Interviewer: What is the target?

Designer: It is TusA, a small sulfurtransferase, here from Alphaproteobacteria.

Interviewer: And which site does the antibody Fv address?

Designer: A surface combining helices, loops and a strand, with hydrophobic patches beside charged side chains. All structures here are computed, and each change in binding reflects how a prediction rates that variant's interface, not a measurement.

Interviewer: The target sequence is: MLLTPDTPDTALADLLAAAGIDAEAGHATLDARGLNCPLPVLKARKALAGLVPGARLVVVASDPMAVIDIPHLCTSEGHRLVASQVAGRLSAYLVEKGPTLSTPSGQET

The starting Fv is: VH: EVQLVESGGGLVQPGGSLRLSCAASGFTVDDSQMSWVRQAPGKGLEWVSLITILGWIAYADSVKGRFIISRDNSKNTLYLQMNSLRAEDTAVYYCARVDNDATFDVWGQGTTVTVSS VL: DIQLTQSPSFLSASVGDRVTITCRASQGIDTELAWYQQKPGKAPKLLIYGTSSLASGVPSRFSGSGSGTEFKLTISSLQPEDFATYYCQQLNPYSIFTFGQGTRLEIK

Numbering runs sequentially along each chain rather than by an antibody scheme. Residues without a heavy-chain or light-chain label belong to the target.

The first candidate is heavy-chain I53W, in CDR-H2, where isoleucine rests against Cys37 and Pro38. Is it a predicted downgrade from the start?

Designer: Yes, a large one. Tryptophan keeps Pro38 but loses Cys37, and its ring is probably too bulky beside this loop. The start remains the working design.

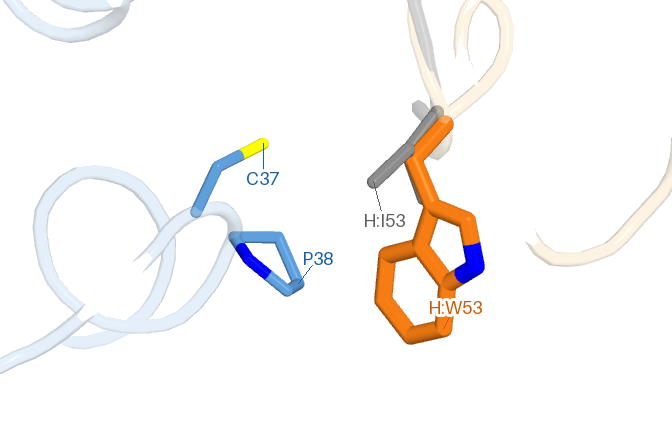
Heavy-chain I53W beside Cys37 and Pro38, with the old side chain gray, the new one orange and target residues blue. In every panel, a dashed line is a polar contact in that particular model; the text goes by what most predictions agree on, which may be fewer bonds.

Interviewer: Light-chain L91I changes a CDR-L3 leucine that touches Ile68. Does it make the modelled association less stable?

Designer: No, more stable. Isoleucine keeps Ile68 and adds Met65, while heavy-chain Ala102 now meets Pro64. Branching nearer the backbone seems to fit this hydrophobic helix better. This becomes the working design.

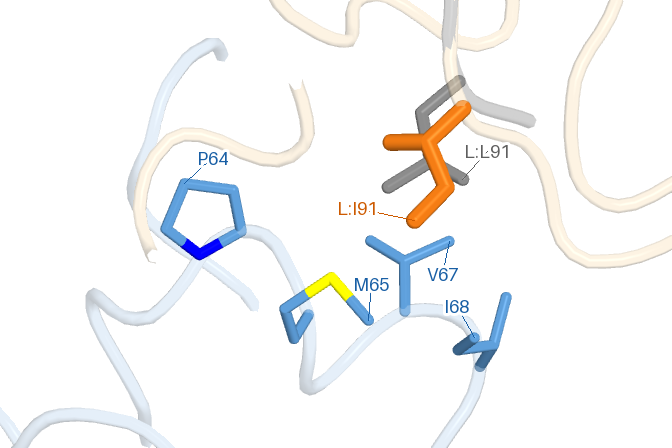
Light-chain L91I with Pro64, Met65, Val67 and Ile68.

Interviewer: Heavy-chain Leu50, in CDR-H2, only grazes Ile68. Does L50F improve predicted binding, or is it a liability?

Designer: It's a liability. Phenylalanine reaches Met65 and Ile68, but heavy-chain Ile53 loses Cys37 and heavy-chain Ala102 loses Pro64. The ring may gain its contacts by displacing others, so the leucine stays.

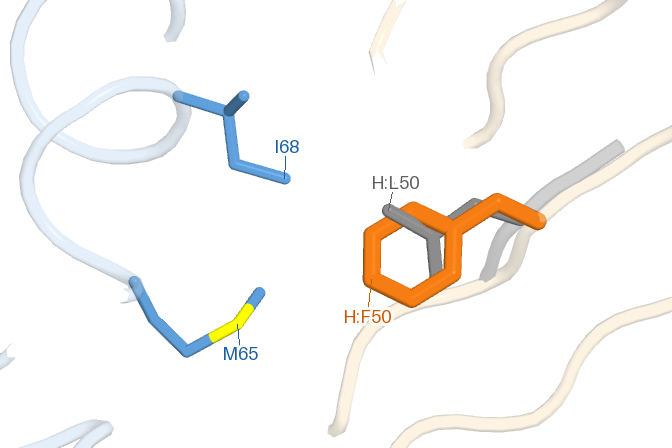
Heavy-chain L50F with Met65 and Ile68.

Interviewer: Next come heavy-chain D101E, at a CDR-H3 salt bridge to Arg89, and light-chain D30N, at a CDR-L1 backbone hydrogen bond to Gly88. Should we expect a downgrade?

Designer: No, an upgrade, and both enter the working design. The longer glutamate retains the bridge, and asparagine keeps the backbone bond while adding Val86. Light-chain Glu32 trades its own salt bridge with Arg89 for a hydrogen bond to that residue's backbone. Extra reach or a neutral side chain beside valine could help, but neither substitution is isolated.

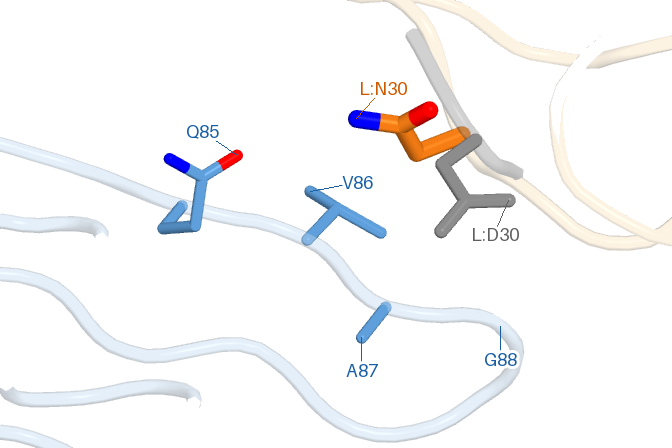
Light-chain D30N beside Gln85, Val86, Ala87 and Gly88.

Interviewer: Take light-chain N30D with E32P. The asparagine contacts Val86 and Gly88, while the glutamate lies against Gly88 and Arg89 and bonds to the latter's backbone. Is the computed association less stable?

Designer: No, stability is about the same. Aspartate keeps the Gly88 bond but loses Val86. Proline gives up the hydrogen bond while touching Pro64, Gly88 and Arg89, so new packing may offset the losses. Neither is kept.

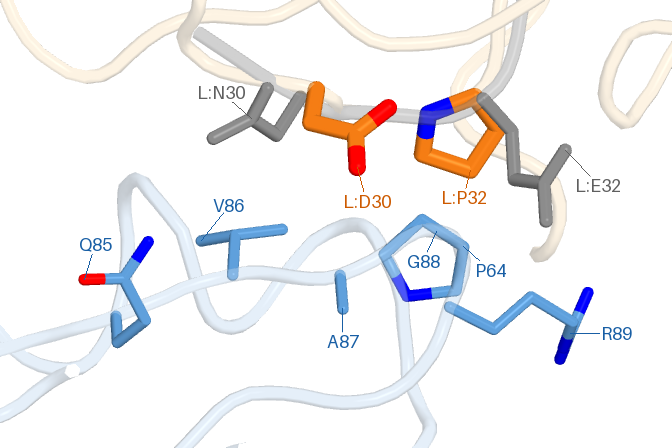
Light-chain E32P and N30D with Pro64 and the stretch from Gln85 to Arg89.

Interviewer: What about heavy-chain A58F, at a CDR-H2 position with no consistent contact, plus light-chain E32W, replacing that same glutamate? A predicted improvement or a liability?

Designer: Neither; it's neutral, and the working design stands. Phenylalanine finds Ile68 and His72, and tryptophan spreads over Pro64, Val67, Val86 and Arg89. The Gly88 backbone bond moves from light-chain Asn30 to light-chain Thr31, which leaves Val67. Added surface may just balance the rearrangement.

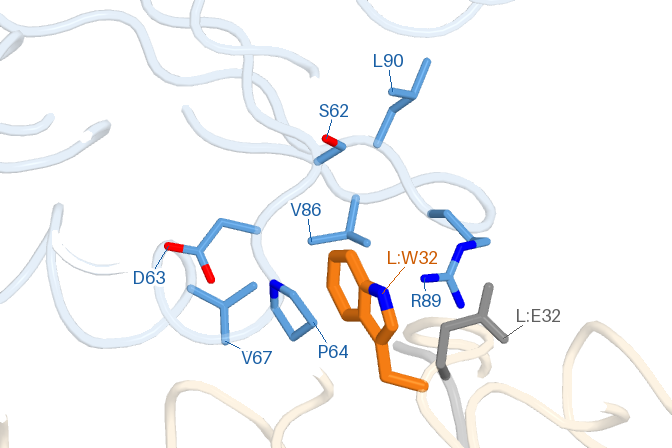
Light-chain E32W with Pro64, Val67, Val86 and Arg89.

Interviewer: Then consider light-chain E32W alone, again replacing the glutamate at Gly88 and Arg89. Is that a downgrade in the model?

Designer: Yes, and it is dropped. Tryptophan makes the same contacts, the Arg89 backbone bond is absent, and CDR-L1 rearranges similarly, which may cost more than the ring gains. The comparison suggests heavy-chain Phe58 compensates in the pair, though it is never tried alone.

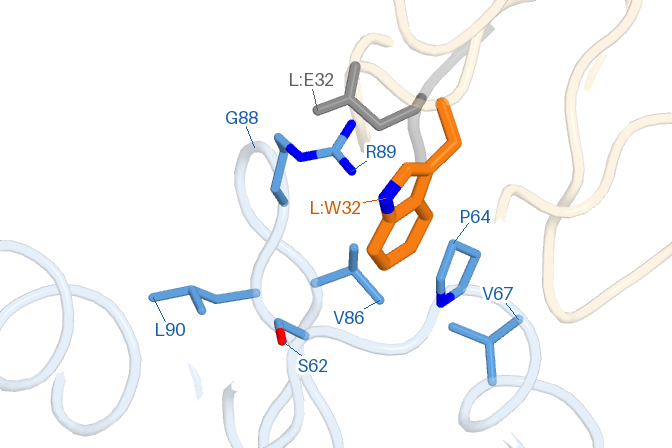
Light-chain E32W near Pro64, Val67, Val86, Gly88 and Arg89.

Interviewer: Light-chain Thr31 sits against Val67 in the working design. Is T31D expected to destabilize the association?

Designer: Yes, greatly. Aspartate touches Gly88 instead, light-chain Asn30 loses its backbone bond, and heavy-chain Asn100 loses Asn36. A charge probably suits the spot beside valine poorly. Threonine stays.

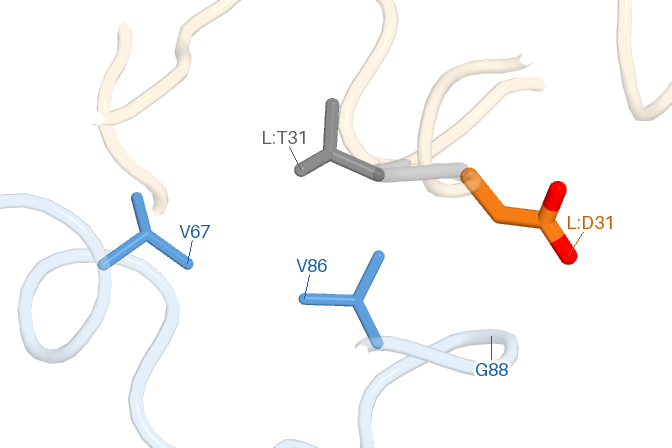
Light-chain T31D with Val67, Val86 and Gly88.

Interviewer: Light-chain Ser95, in CDR-L3, has no lasting contact with the target. Does S95P help or hurt predicted binding?

Designer: It hurts, so serine remains. Proline makes no steady contact either, yet light-chain Glu32 loses its bond to the Arg89 backbone. Proline may constrain the loop and shift its neighbours, but the contacts don't establish that.

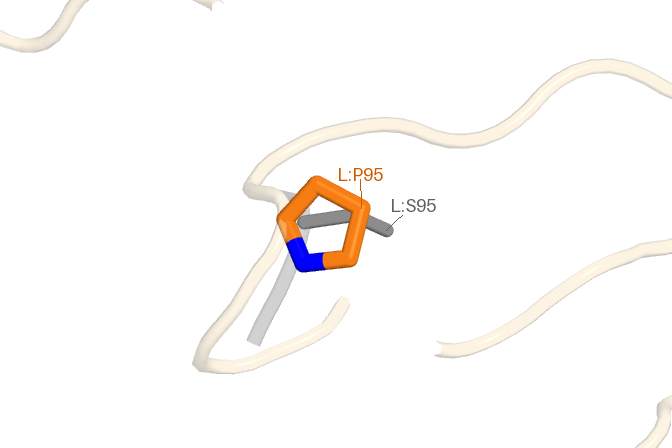
Light-chain S95P, with no target residue close enough to be drawn.

Interviewer: Light-chain N30S replaces the asparagine that touches Val86 and bonds to Gly88. Does the prediction count it as a downgrade?

Designer: Yes. The Gly88 bond survives, as it involves only backbone atoms, but the Val86 contact passes to light-chain Thr31. Serine may be too short to cover the strand as well. Asparagine stays.

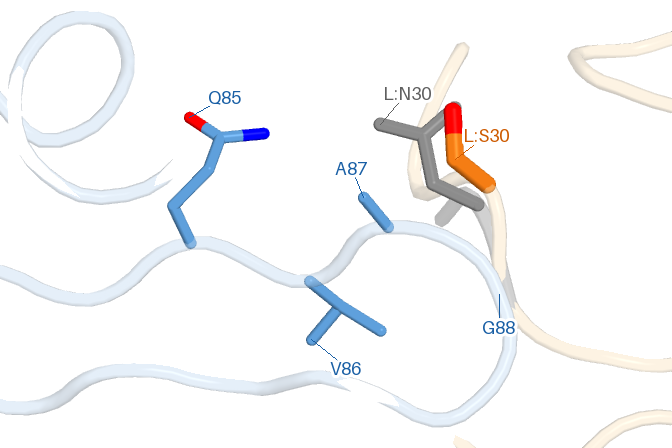
Light-chain N30S beside Gln85, Val86, Ala87 and Gly88.

Interviewer: Now heavy-chain L54I and A102V together. The CDR-H2 leucine covers Pro38 and Leu42, and the CDR-H3 alanine meets Pro64. Is the modelled complex less stable?

Designer: Yes, much less, and both are discarded. Isoleucine keeps the same partners and valine adds Met65, but light-chain Ile91 loses Met65 and light-chain Glu32 loses its Arg89 backbone bond. Valine may crowd the helix, though either substitution could be responsible.

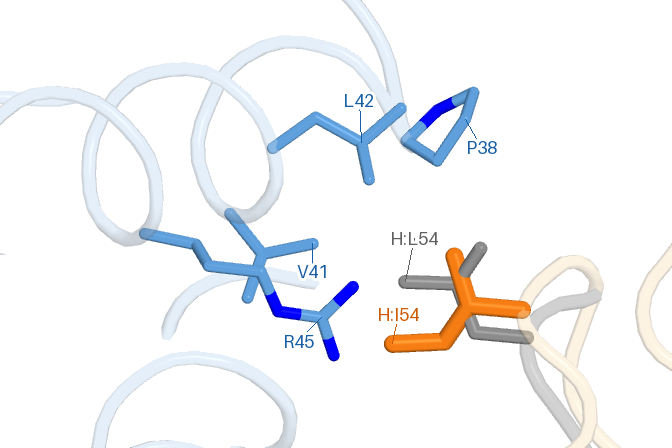
Heavy-chain L54I with Pro38, Val41, Leu42 and Arg45.

Interviewer: Heavy-chain I53F and L54Y replace the isoleucine on Pro38 and the leucine on Pro38 and Leu42. Is the pair a computed gain or a liability?

Designer: A severe liability, so the working design is unchanged. The prediction cannot place this complex with confidence, leaving no new contacts to interpret. Adjacent rings might simply be too large here.

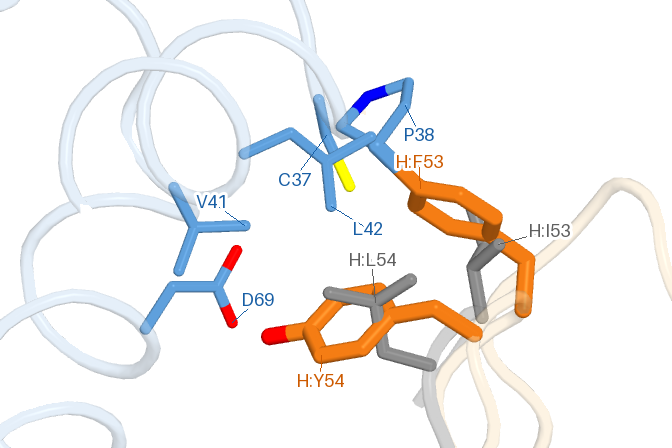
Heavy-chain L54Y and I53F with Cys37, Pro38, Val41, Leu42 and Asp69.

Interviewer: Light-chain T31R with E32N changes the threonine on Val67 and the glutamate on Gly88 and Arg89. Should we expect a downgrade?

Designer: Yes, a large one, and neither is kept. The arginine touches Gly88 instead of Val67, the asparagine touches only Pro64, and light-chain Asn30 loses its backbone bond. Adding positive charge while removing negative charge near Arg89 plausibly hurts, but the effects can't be separated.

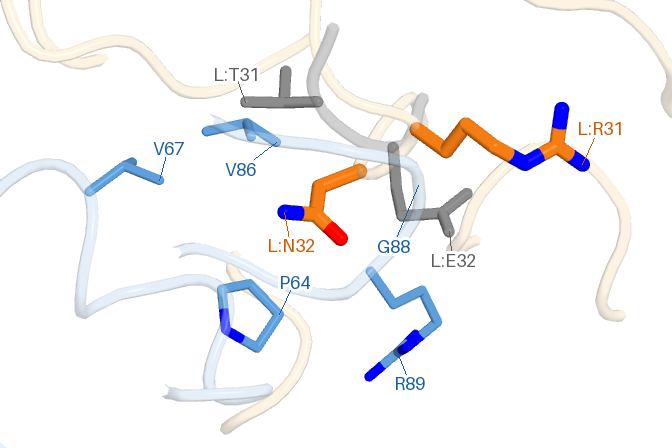
Light-chain E32N and T31R with Pro64, Val67, Val86, Gly88 and Arg89.

Interviewer: Heavy-chain Gln33, in CDR-H1, lies against Met65. Does Q33M make the predicted association less stable?

Designer: Yes, so glutamine stays. Methionine keeps Met65 and even adds Cys37, so the contacts don't explain the decline.

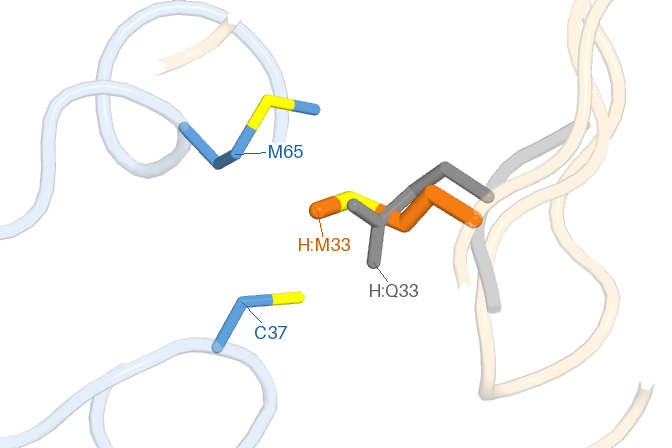
Heavy-chain Q33M with Cys37 and Met65.

Interviewer: Heavy-chain I53Y and E101G alter the isoleucine on Pro38 and the glutamate bridging to Arg89. Do they improve modelled binding or impair it?

Designer: They impair it badly and are set aside. Tyrosine still meets Pro38, but glycine cannot form the salt bridge and only brushes Pro64. Light-chain Glu32 also loses its Arg89 backbone bond. Both ring bulk and the lost charge could contribute.

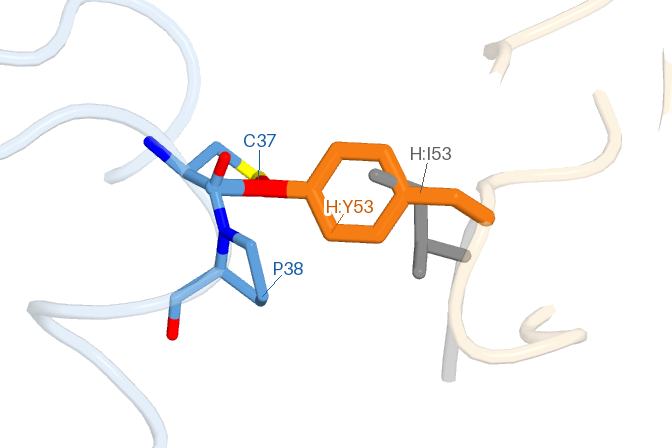
Heavy-chain I53Y with Cys37 and Pro38.

Interviewer: Heavy-chain Asn100, in CDR-H3, nestles against Asn36. Is N100S a predicted downgrade?

Designer: Yes. Serine makes only glancing contact with Asn36, Asp63 and Pro64, probably because it fills the space less well. The working design keeps asparagine.

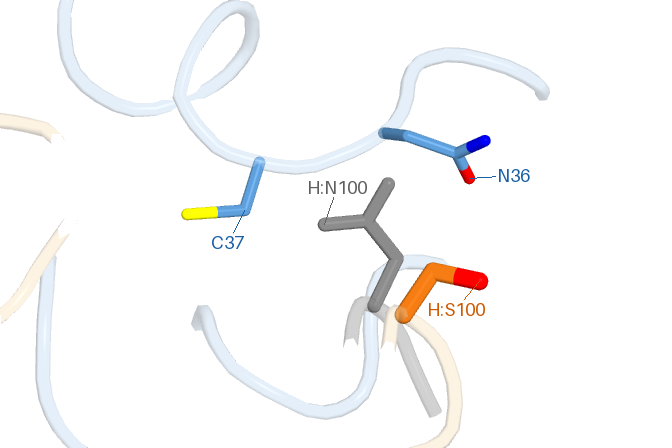
Heavy-chain N100S with Asn36 and Cys37.

Interviewer: Heavy-chain N100D puts an acid in place of that amide against Asn36. Does computed stability fall?

Designer: Yes, sharply, and it is not adopted. Aspartate merely skims Asn36, Asp63 and Pro64. Its shape is close to asparagine's, so chemistry is the likelier cause: it loses a hydrogen-bond donor and brings negative charge near Asp63.

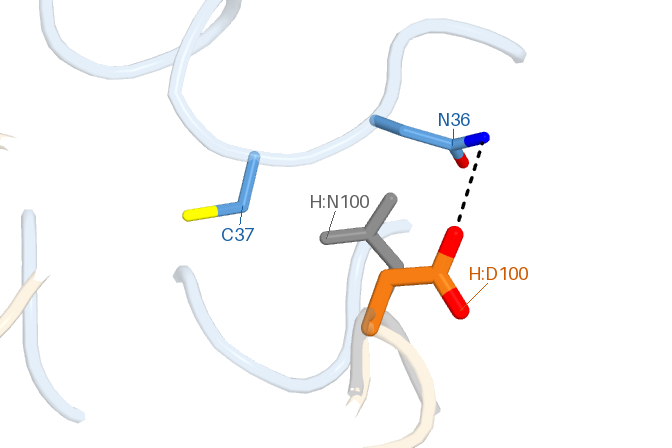
Heavy-chain N100D with Asn36 and Cys37.

Interviewer: And heavy-chain N100E, at the Asn36 contact, with light-chain E32Q, at Gly88 and Arg89? An expected improvement or a liability?

Designer: A liability, so neither is kept. The new glutamate only grazes Asn36, Asp63, Pro64 and Arg89. The glutamine stays against Gly88 and Arg89 without the backbone bond. Either loss may matter, though every replacement of heavy-chain Asn100 loosens the Asn36 contact.

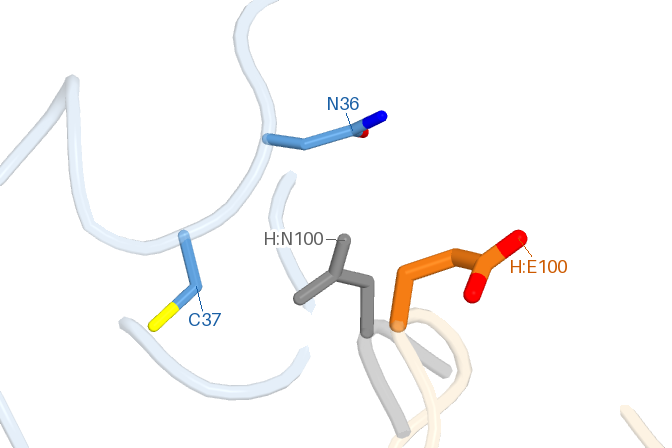
Heavy-chain N100E with Asn36 and Cys37.

Interviewer: Which design comes out best overall?

Designer: The one carrying light-chain L91I, light-chain D30N and heavy-chain D101E. It is predicted to bind far better than the start, with a confidently modelled interface.

Its sequence is: VH: EVQLVESGGGLVQPGGSLRLSCAASGFTVDDSQMSWVRQAPGKGLEWVSLITILGWIAYADSVKGRFIISRDNSKNTLYLQMNSLRAEDTAVYYCARVDNEATFDVWGQGTTVTVSS VL: DIQLTQSPSFLSASVGDRVTITCRASQGINTELAWYQQKPGKAPKLLIYGTSSLASGVPSRFSGSGSGTEFKLTISSLQPEDFATYYCQQINPYSIFTFGQGTRLEIK

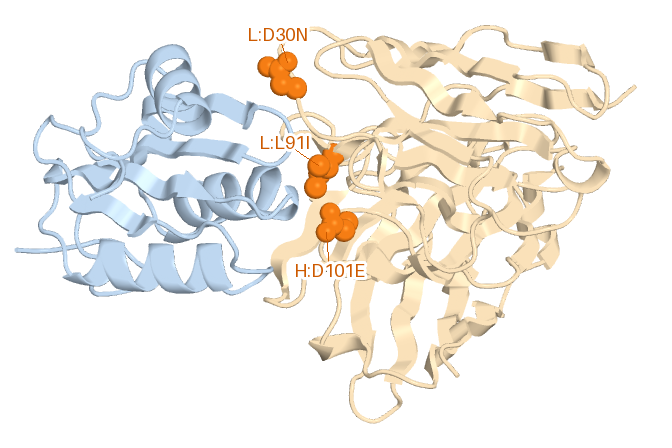
The whole final complex, with the target pale blue, the binder pale orange and side chains that differ from the start as orange spheres.

Interviewer: What does this target want from a binder?

Designer: The predictions favor closely fitted hydrophobic side chains on the helix around Met65, Val67 and Ile68: light-chain Ile91, Pro93 and Ile96, with small heavy-chain Ala102 at Pro64. Heavy-chain Trp56 covers Ile68 and hydrogen-bonds to His72, although it is never varied. Around Pro38 and Leu42, they favor the aliphatic heavy-chain Ile53 and Leu54.

At Arg89 they favor an acid, heavy-chain Glu101, with light-chain Glu32 bonding to the backbone. Elsewhere they prefer neutral polar residues: heavy-chain Asn100 at Asn36, heavy-chain Gln33 at Met65, light-chain Thr31 at Val67, and light-chain Asn30 at Val86 and Gly88.

They disfavor aromatic rings at heavy-chain positions 50 and 53, charge at light-chain 31, acids at heavy-chain 100 and proline at light-chain 95. Extra contacts alone are a poor guide, since larger side chains here often gain them while their neighbours lose others.